Engineer: A leucine sits between a threonine and a glutamate in a loop of our target, the citrate lyase acyl carrier protein from Desulfovibrio. The binder is a nanobody, numbered sequentially along its chain.

Target sequence: MSARISALAGTLESNDILITISSVDGGANSVSLSSIVINQFGPAIRAVIDQCLASSGLSGVEVTAQDKGALECTIKARMETAIARYKEKM

Starting nanobody: QVQLVESGGGLVQAGGSLRLSCAASGFTGPIVTSAWFRRAPGKEREFVAAIEWHSGVTFYTDSVKGRFTISRDHAKNTVSLQMNSLRPEDTAVYYCATEERYGTADYWGQGTRVTVSA

A model of the two together, with the target as the first chain:
Amino acid sequence: MSARISALAGTLESNDILITISSVDGGANSVSLSSIVINQFGPAIRAVIDQCLASSGLSGVEVTAQDKGALECTIKARMETAIARYKEKM
Amino acid sequence: QVQLVESGGGLVQAGGSLRLSCAASGFTGPIVTSAWFRRAPGKEREFVAAIEWHSGVTFYTDSVKGRFTISRDHAKNTVSLQMNSLRPEDTAVYYCATEERYGTADYWGQGTRVTVSA
């Protein structure tokens, strides 16, 4: 596995989230989250991201997320788009 | 055909500065978001900074806040990363990424190498 794959979806506008998915060496997935509401909603935002990633069947990826107060439906939409873009490049 | 051309990498001593540029061409719709990522030797790619083209809103990873500045130039379709007070830990290949709102794809540059010597 030598090919490097990355995909980006979303924006840094209010009520949006910027999602990046990148391939990593190894089989484990990881998630890094920054959010303007991390103290109150960090675990909930992370759970949505984890669920989308688990449903994707991807392995060996790192997801980074920069949240500007996105609703759950927005988080799901951006994750689905980033996953689709990532898979198109595989 | 969409192209992202990165430039400005090189060798610099710790405490020094570099300015990276990413020239975007071939987009048929407006550029929405640009970001810089980096990959240090033996490490995974990590987010560095992002900017929204319309609003100018920026976001930085904690390790670069106060030292790096991302900016965009609408006339030149260029996003830049001004890197000040460089540290050996900033040594990496830096990648530019850009998303087009009306397109179905994102785009990534080939990367430019930055080496910070002690």

Analyst: Every structure and binding outcome here is computed, not measured. Each variant is compared with the reference, the best design so far.

Engineer: What happens to binding if we go with Ala105→Trp in the binder's CDR3?

Analyst: Predicted binding gets weaker. Neither the start nor this variant docks reliably, so contacts can't explain why.

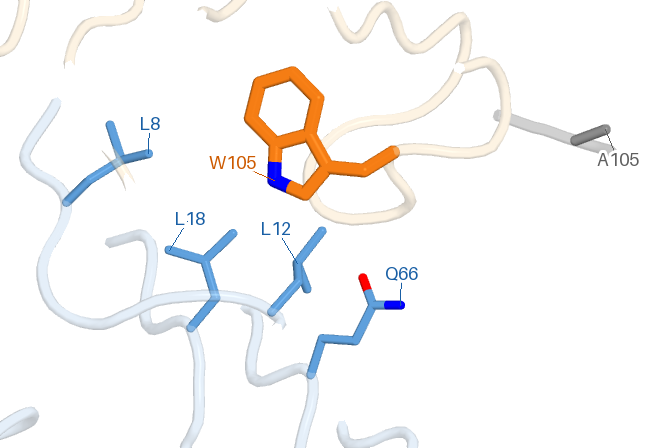
Ala105→Trp near target Leu8, Leu12, Leu18 and Gln66, with the old binder laid onto the new pose (old side chain gray, new orange, target residues blue). Dashes in these pictures mark polar contacts in a single prediction; the text goes by what most predictions agree on, which may be fewer bonds.

Engineer: Tell me if Glu99→Gly, also in CDR3, compromises binding.

Analyst: Yes, it is predicted to. Glycine removes a charge and loosens the backbone, but without a dependable pose I can't say which matters.

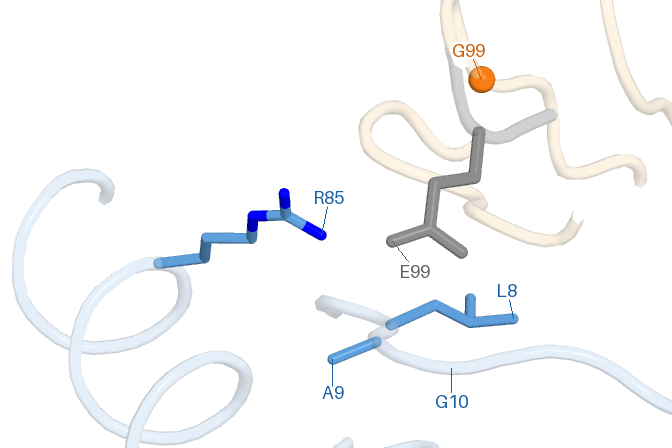
Glu99→Gly near target Leu8, Ala9, Gly10 and Arg85.

Engineer: Does Thr33→Ala in CDR1 reduce binding?

Analyst: Yes, modelled binding falls. Alanine lacks threonine's hydroxyl and a methyl group, though the docking is too uncertain to assign them partners.

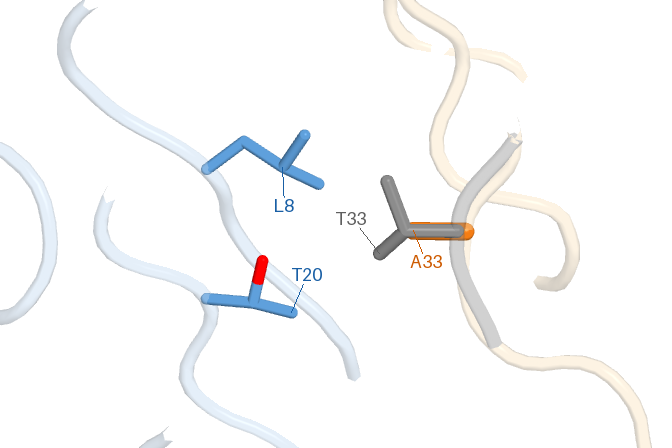
Thr33→Ala near target Leu8 and Thr20, with the old binder laid onto the new pose.

Engineer: What happens with Thr33→Glu?

Analyst: Binding is expected to weaken. The longer, charged side chain gives no trustworthy pose either, and the start remains the reference.

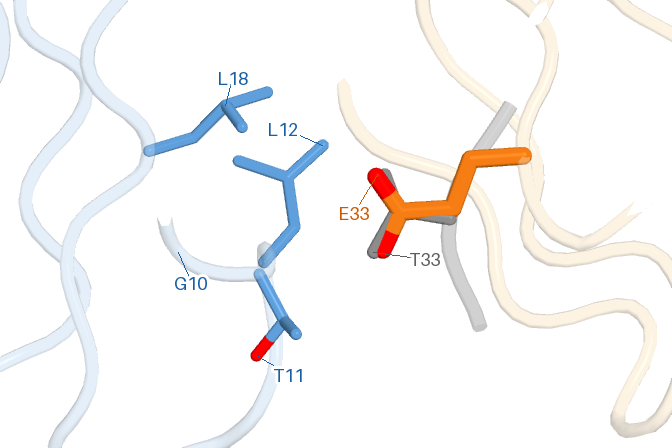
Thr33→Glu near target Gly10, Thr11, Leu12 and Leu18.

Engineer: Tell me if Glu52→Ser in CDR2 compromises binding.

Analyst: It doesn't; it greatly strengthens predicted binding. The binder now docks convincingly, with Ser52 hydrogen-bonding to the backbone of target Leu12 and resting against Glu13. The old glutamate may have been too long, or repelled by that acidic neighbour. This becomes the reference.

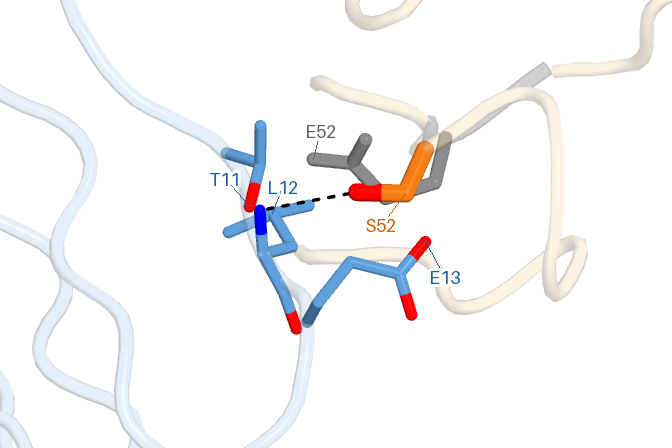
Glu52→Ser near target Thr11, Leu12 and Glu13.

Engineer: Does Thr33→Asn reduce binding?

Analyst: Yes, the predicted loss is large. In the reference, Thr33 hydrogen-bonds to the backbone of target Gly10 and lies against Leu18. With asparagine, the docking becomes unreliable, which suggests that polarity alone can't replace threonine's compact, branched shape.

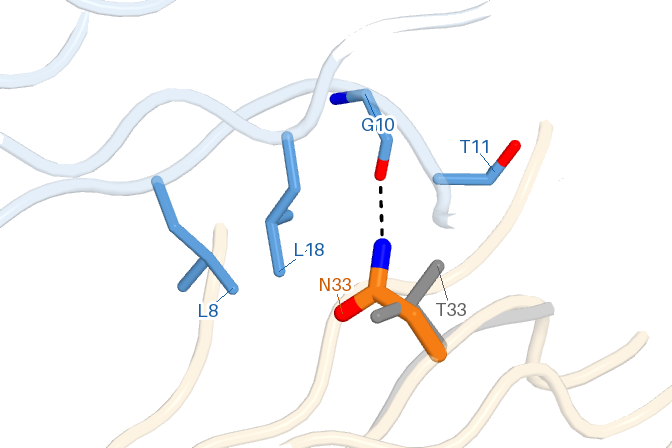
Thr33→Asn near target Leu8, Gly10, Thr11 and Leu18.

Engineer: What happens if we go with Glu99→Tyr?

Analyst: Computed binding gets far weaker. Glu99 forms a salt bridge with target Arg85, contacts Ala9 and hydrogen-bonds to the Gly10 backbone, whereas tyrosine leaves no credible pose. Since glycine also does worse, this spot probably needs the carboxylate.

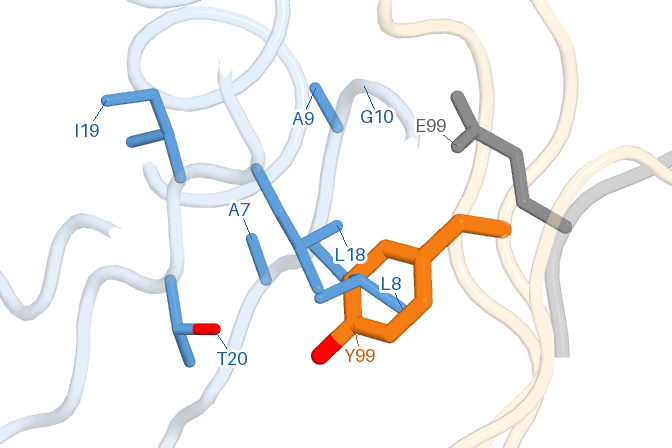
Gu99→Tyr laid onto the earlier design's pose, near target Ala7 to Gly10 and Leu18 to Thr20.

Engineer: Tell me if Gly103→Trp in CDR3 compromises binding.

Analyst: No, predicted binding is intact. Glycine only grazes target Arg85, and tryptophan finds no lasting partner, so the position seems peripheral. Binder Trp108 picks up contact with target Thr20, without a clear benefit. The reference keeps glycine.

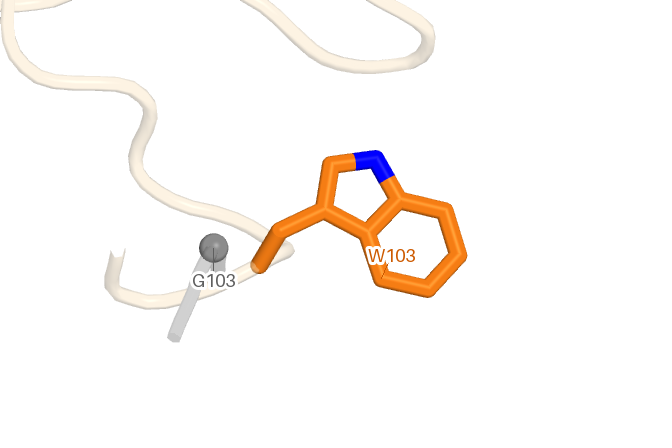
Gly103→Trp, with no target residue close enough to draw.

Engineer: Does Val57→Ser in CDR2 reduce binding?

Analyst: No, it increases modelled binding. Valine only brushes target Leu12 and Lys68, while serine settles against Leu12 and hydrogen-bonds to its backbone. Binder Trp108 also gains contact with target Thr20. A small polar residue seems to fit this loop better, and Ser57 joins the reference.

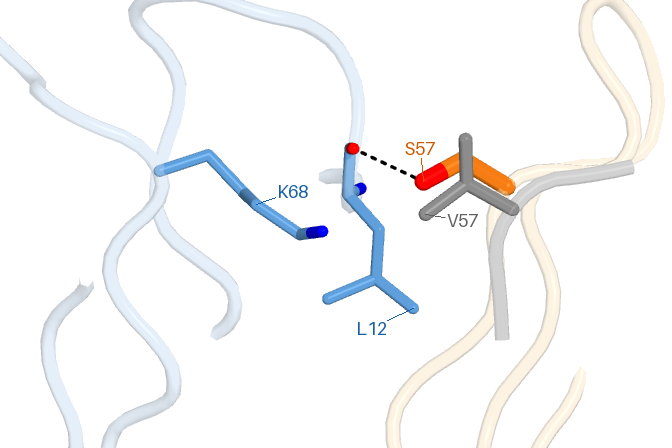
Val57→Ser near target Leu12 and Lys68.

Engineer: What happens with Thr104→Ile in CDR3?

Analyst: Nothing really; predicted binding is roughly unchanged. Thr104 hydrogen-bonds through its own backbone to target Arg85, which isoleucine hardly reaches. New packing between binder Ala50 and target Leu12 may compensate. Threonine stays.

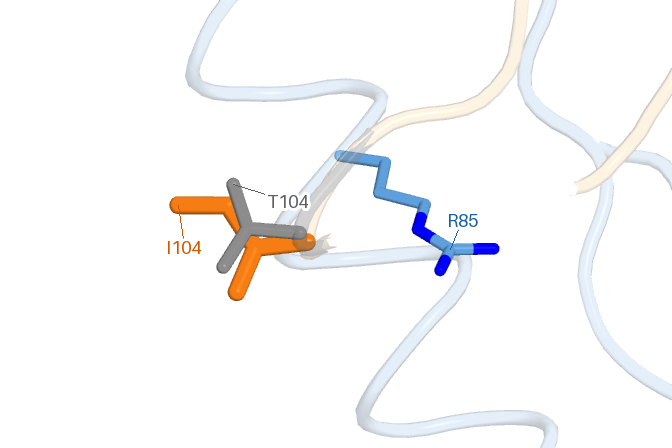
Thr104→Ile near target Arg85.

Engineer: Tell me if Val32→Glu in CDR1 compromises binding.

Analyst: It doesn't; binding is predicted to strengthen. Both side chains lean on target Thr11. Elsewhere, binder Phe59 gains contact with target Lys68, while binder Ser52 loses its packing against target Glu13. These shifts don't clearly explain the gain, but Glu32 is carried forward.

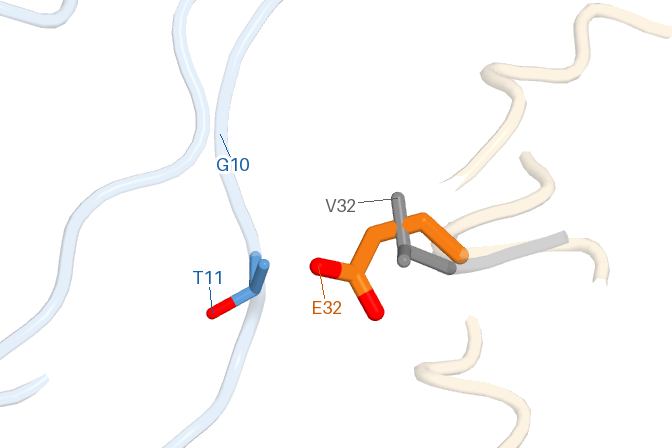
Val32→Glu near target Gly10 and Thr11.

Engineer: Does Phe59→Leu in CDR2 reduce binding?

Analyst: Yes, computed binding drops sharply. The ring spans target Leu12, Ser34, Gln66 and Lys68, and leucine keeps only Leu12 and Gln66. Binder Ser57 also loses its packing against target Leu12 and its hydrogen bonds to Leu12 and Lys68. The broad aromatic face probably both covers this patch and steadies its neighbour.

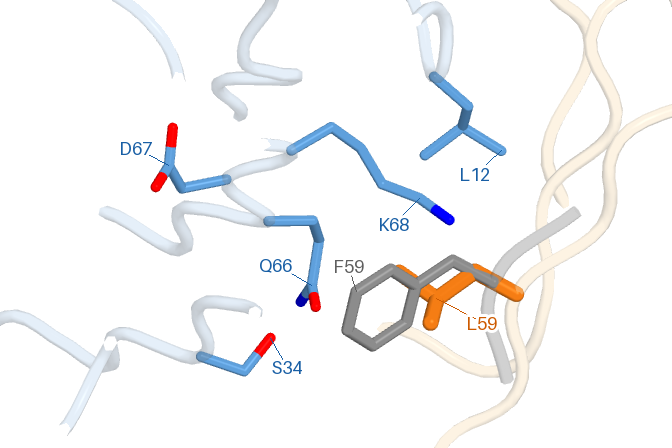
Phe59→Leu near target Leu12, Ser34, Gln66, Asp67 and Lys68.

Engineer: What happens if we go with Thr58→Ile, next door?

Analyst: Modelled binding stays about the same. Either residue merely skims target Leu12 and Lys68. Binder Ser57 loses its hydrogen bond to that lysine, apparently at little cost. The reference is unchanged.

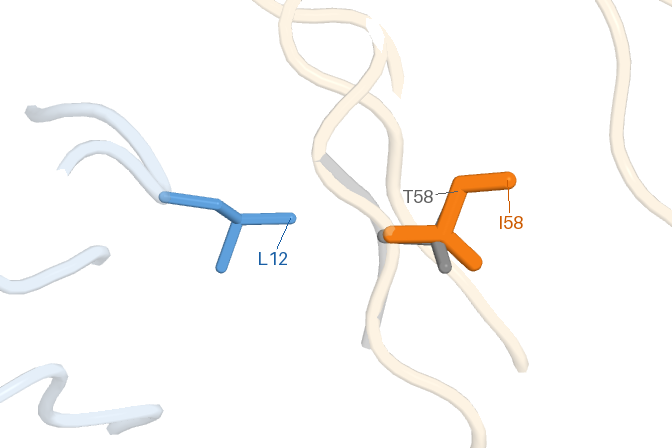
Thr58→Ile near target Leu12.

Engineer: Tell me if Ala97→Phe, at the base of CDR3, compromises binding.

Analyst: Yes, predicted binding is severely compromised. Alanine makes only glancing contact with target Leu8, yet with phenylalanine no reliable pose remains. There may be no room for a ring, either against the target or within the nanobody.

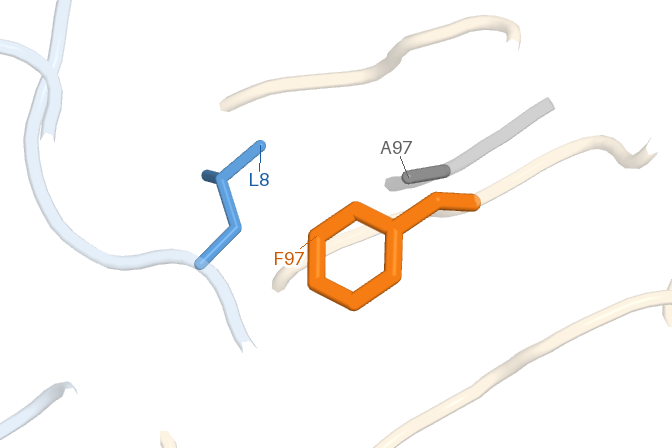
Ala97→Phe near target Leu8.

Engineer: Does Asp106→Val in CDR3 reduce binding?

Analyst: Yes, it is expected to reduce it greatly. Asp106 lies against target Ala7 and Leu8, hydrogen-bonds to the Leu8 backbone and forms a salt bridge with Lys89. Valine's side chain can make neither polar interaction, which likely explains why the docking turns uncertain.

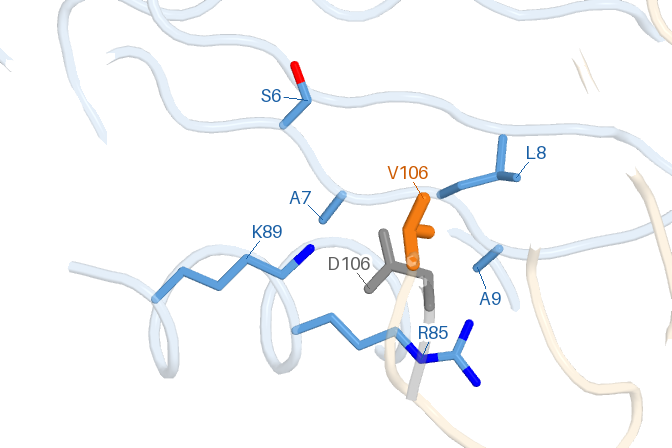
Asp106→Val laid onto the earlier design's pose, near target Ser6 to Ala9, Arg85 and Lys89.

Engineer: What happens with Thr58→Trp?

Analyst: Predicted binding is roughly unchanged. In place of threonine's faint contacts, Trp58 hydrogen-bonds through its backbone to target Lys68, while binder Ser57 loses its bonds to target Leu12 and Lys68. This may be an even trade, and it suggests that Ser57's bonds aren't indispensable. Thr58 stays.

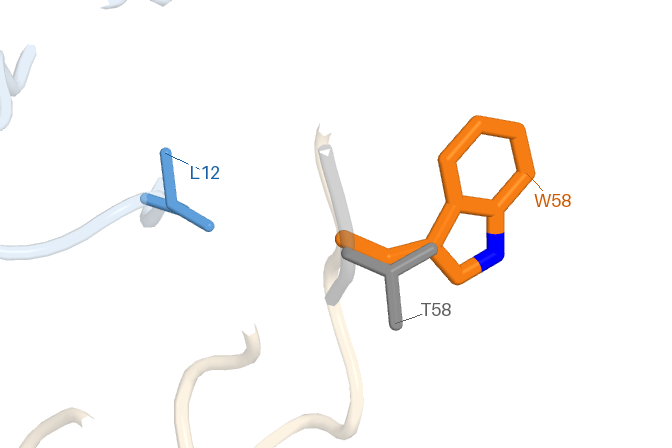
Thr58→Trp near target Leu12.

Engineer: Does Thr33→Ile reduce binding?

Analyst: Yes, it reduces modelled binding. Isoleucine keeps contact with target Leu18 and adds Thr11 and Leu12, but gives up the Gly10 backbone bond. Binder Ser52 gains a hydrogen bond to target Glu13, while binder Glu32 comes close to that like charge, and binder Ser57 stops packing against target Leu12. With alanine, glutamate and asparagine also worse, threonine's combination of hydroxyl and branching appears to matter.

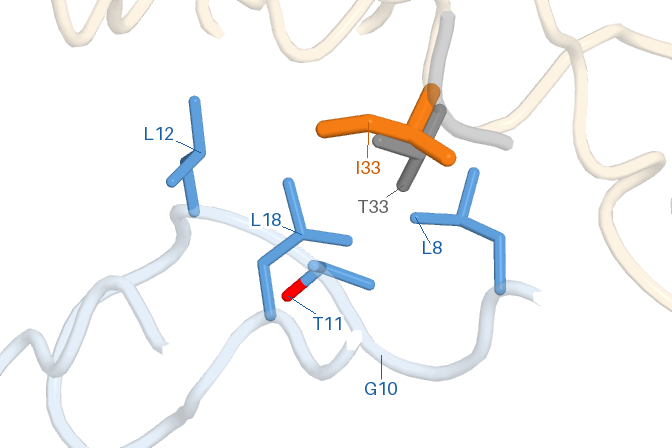
Thr33→Ile near target Leu8, Gly10, Thr11, Leu12 and Leu18.

Engineer: Which design is best overall?

Analyst: The one carrying Glu52→Ser, Val57→Ser and Val32→Glu, which is predicted to bind far better than the start.

Its sequence: QVQLVESGGGLVQAGGSLRLSCAASGFTGPIETSAWFRRAPGKEREFVAAISWHSGSTFYTDSVKGRFTISRDHAKNTVSLQMNSLRPEDTAVYYCATEERYGTADYWGQGTRVTVSA

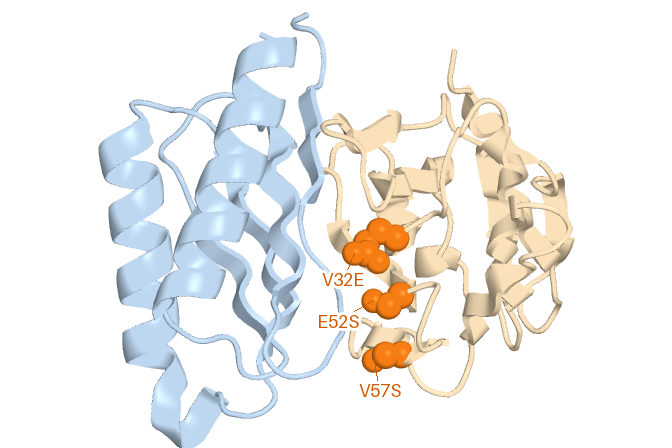
The whole final complex, target pale blue and binder pale orange, with side chains that differ from the start as orange spheres.

Engineer: So what does this target want from a binder?

Analyst: The predictions favor small hydroxyl side chains along the target loop from Gly10 to Glu13, supplied by binder Thr33, Ser52 and Ser57. They favor glutamate over valine at binder position 32, and an aromatic ring at 59 to cover target Leu12 and its surroundings. In CDR3 they favor two acids, Glu99 and Asp106, which pair with the target's helical Arg85 and Lys89 and also hydrogen-bond to its backbone.

Binder positions 58, 103 and 104 tolerate the mutations tried, without predicted gain. The predictions argue against glutamate at 52, bulk at 97, replacing Thr33, trading Phe59 for leucine, or removing either of those two CDR3 acids.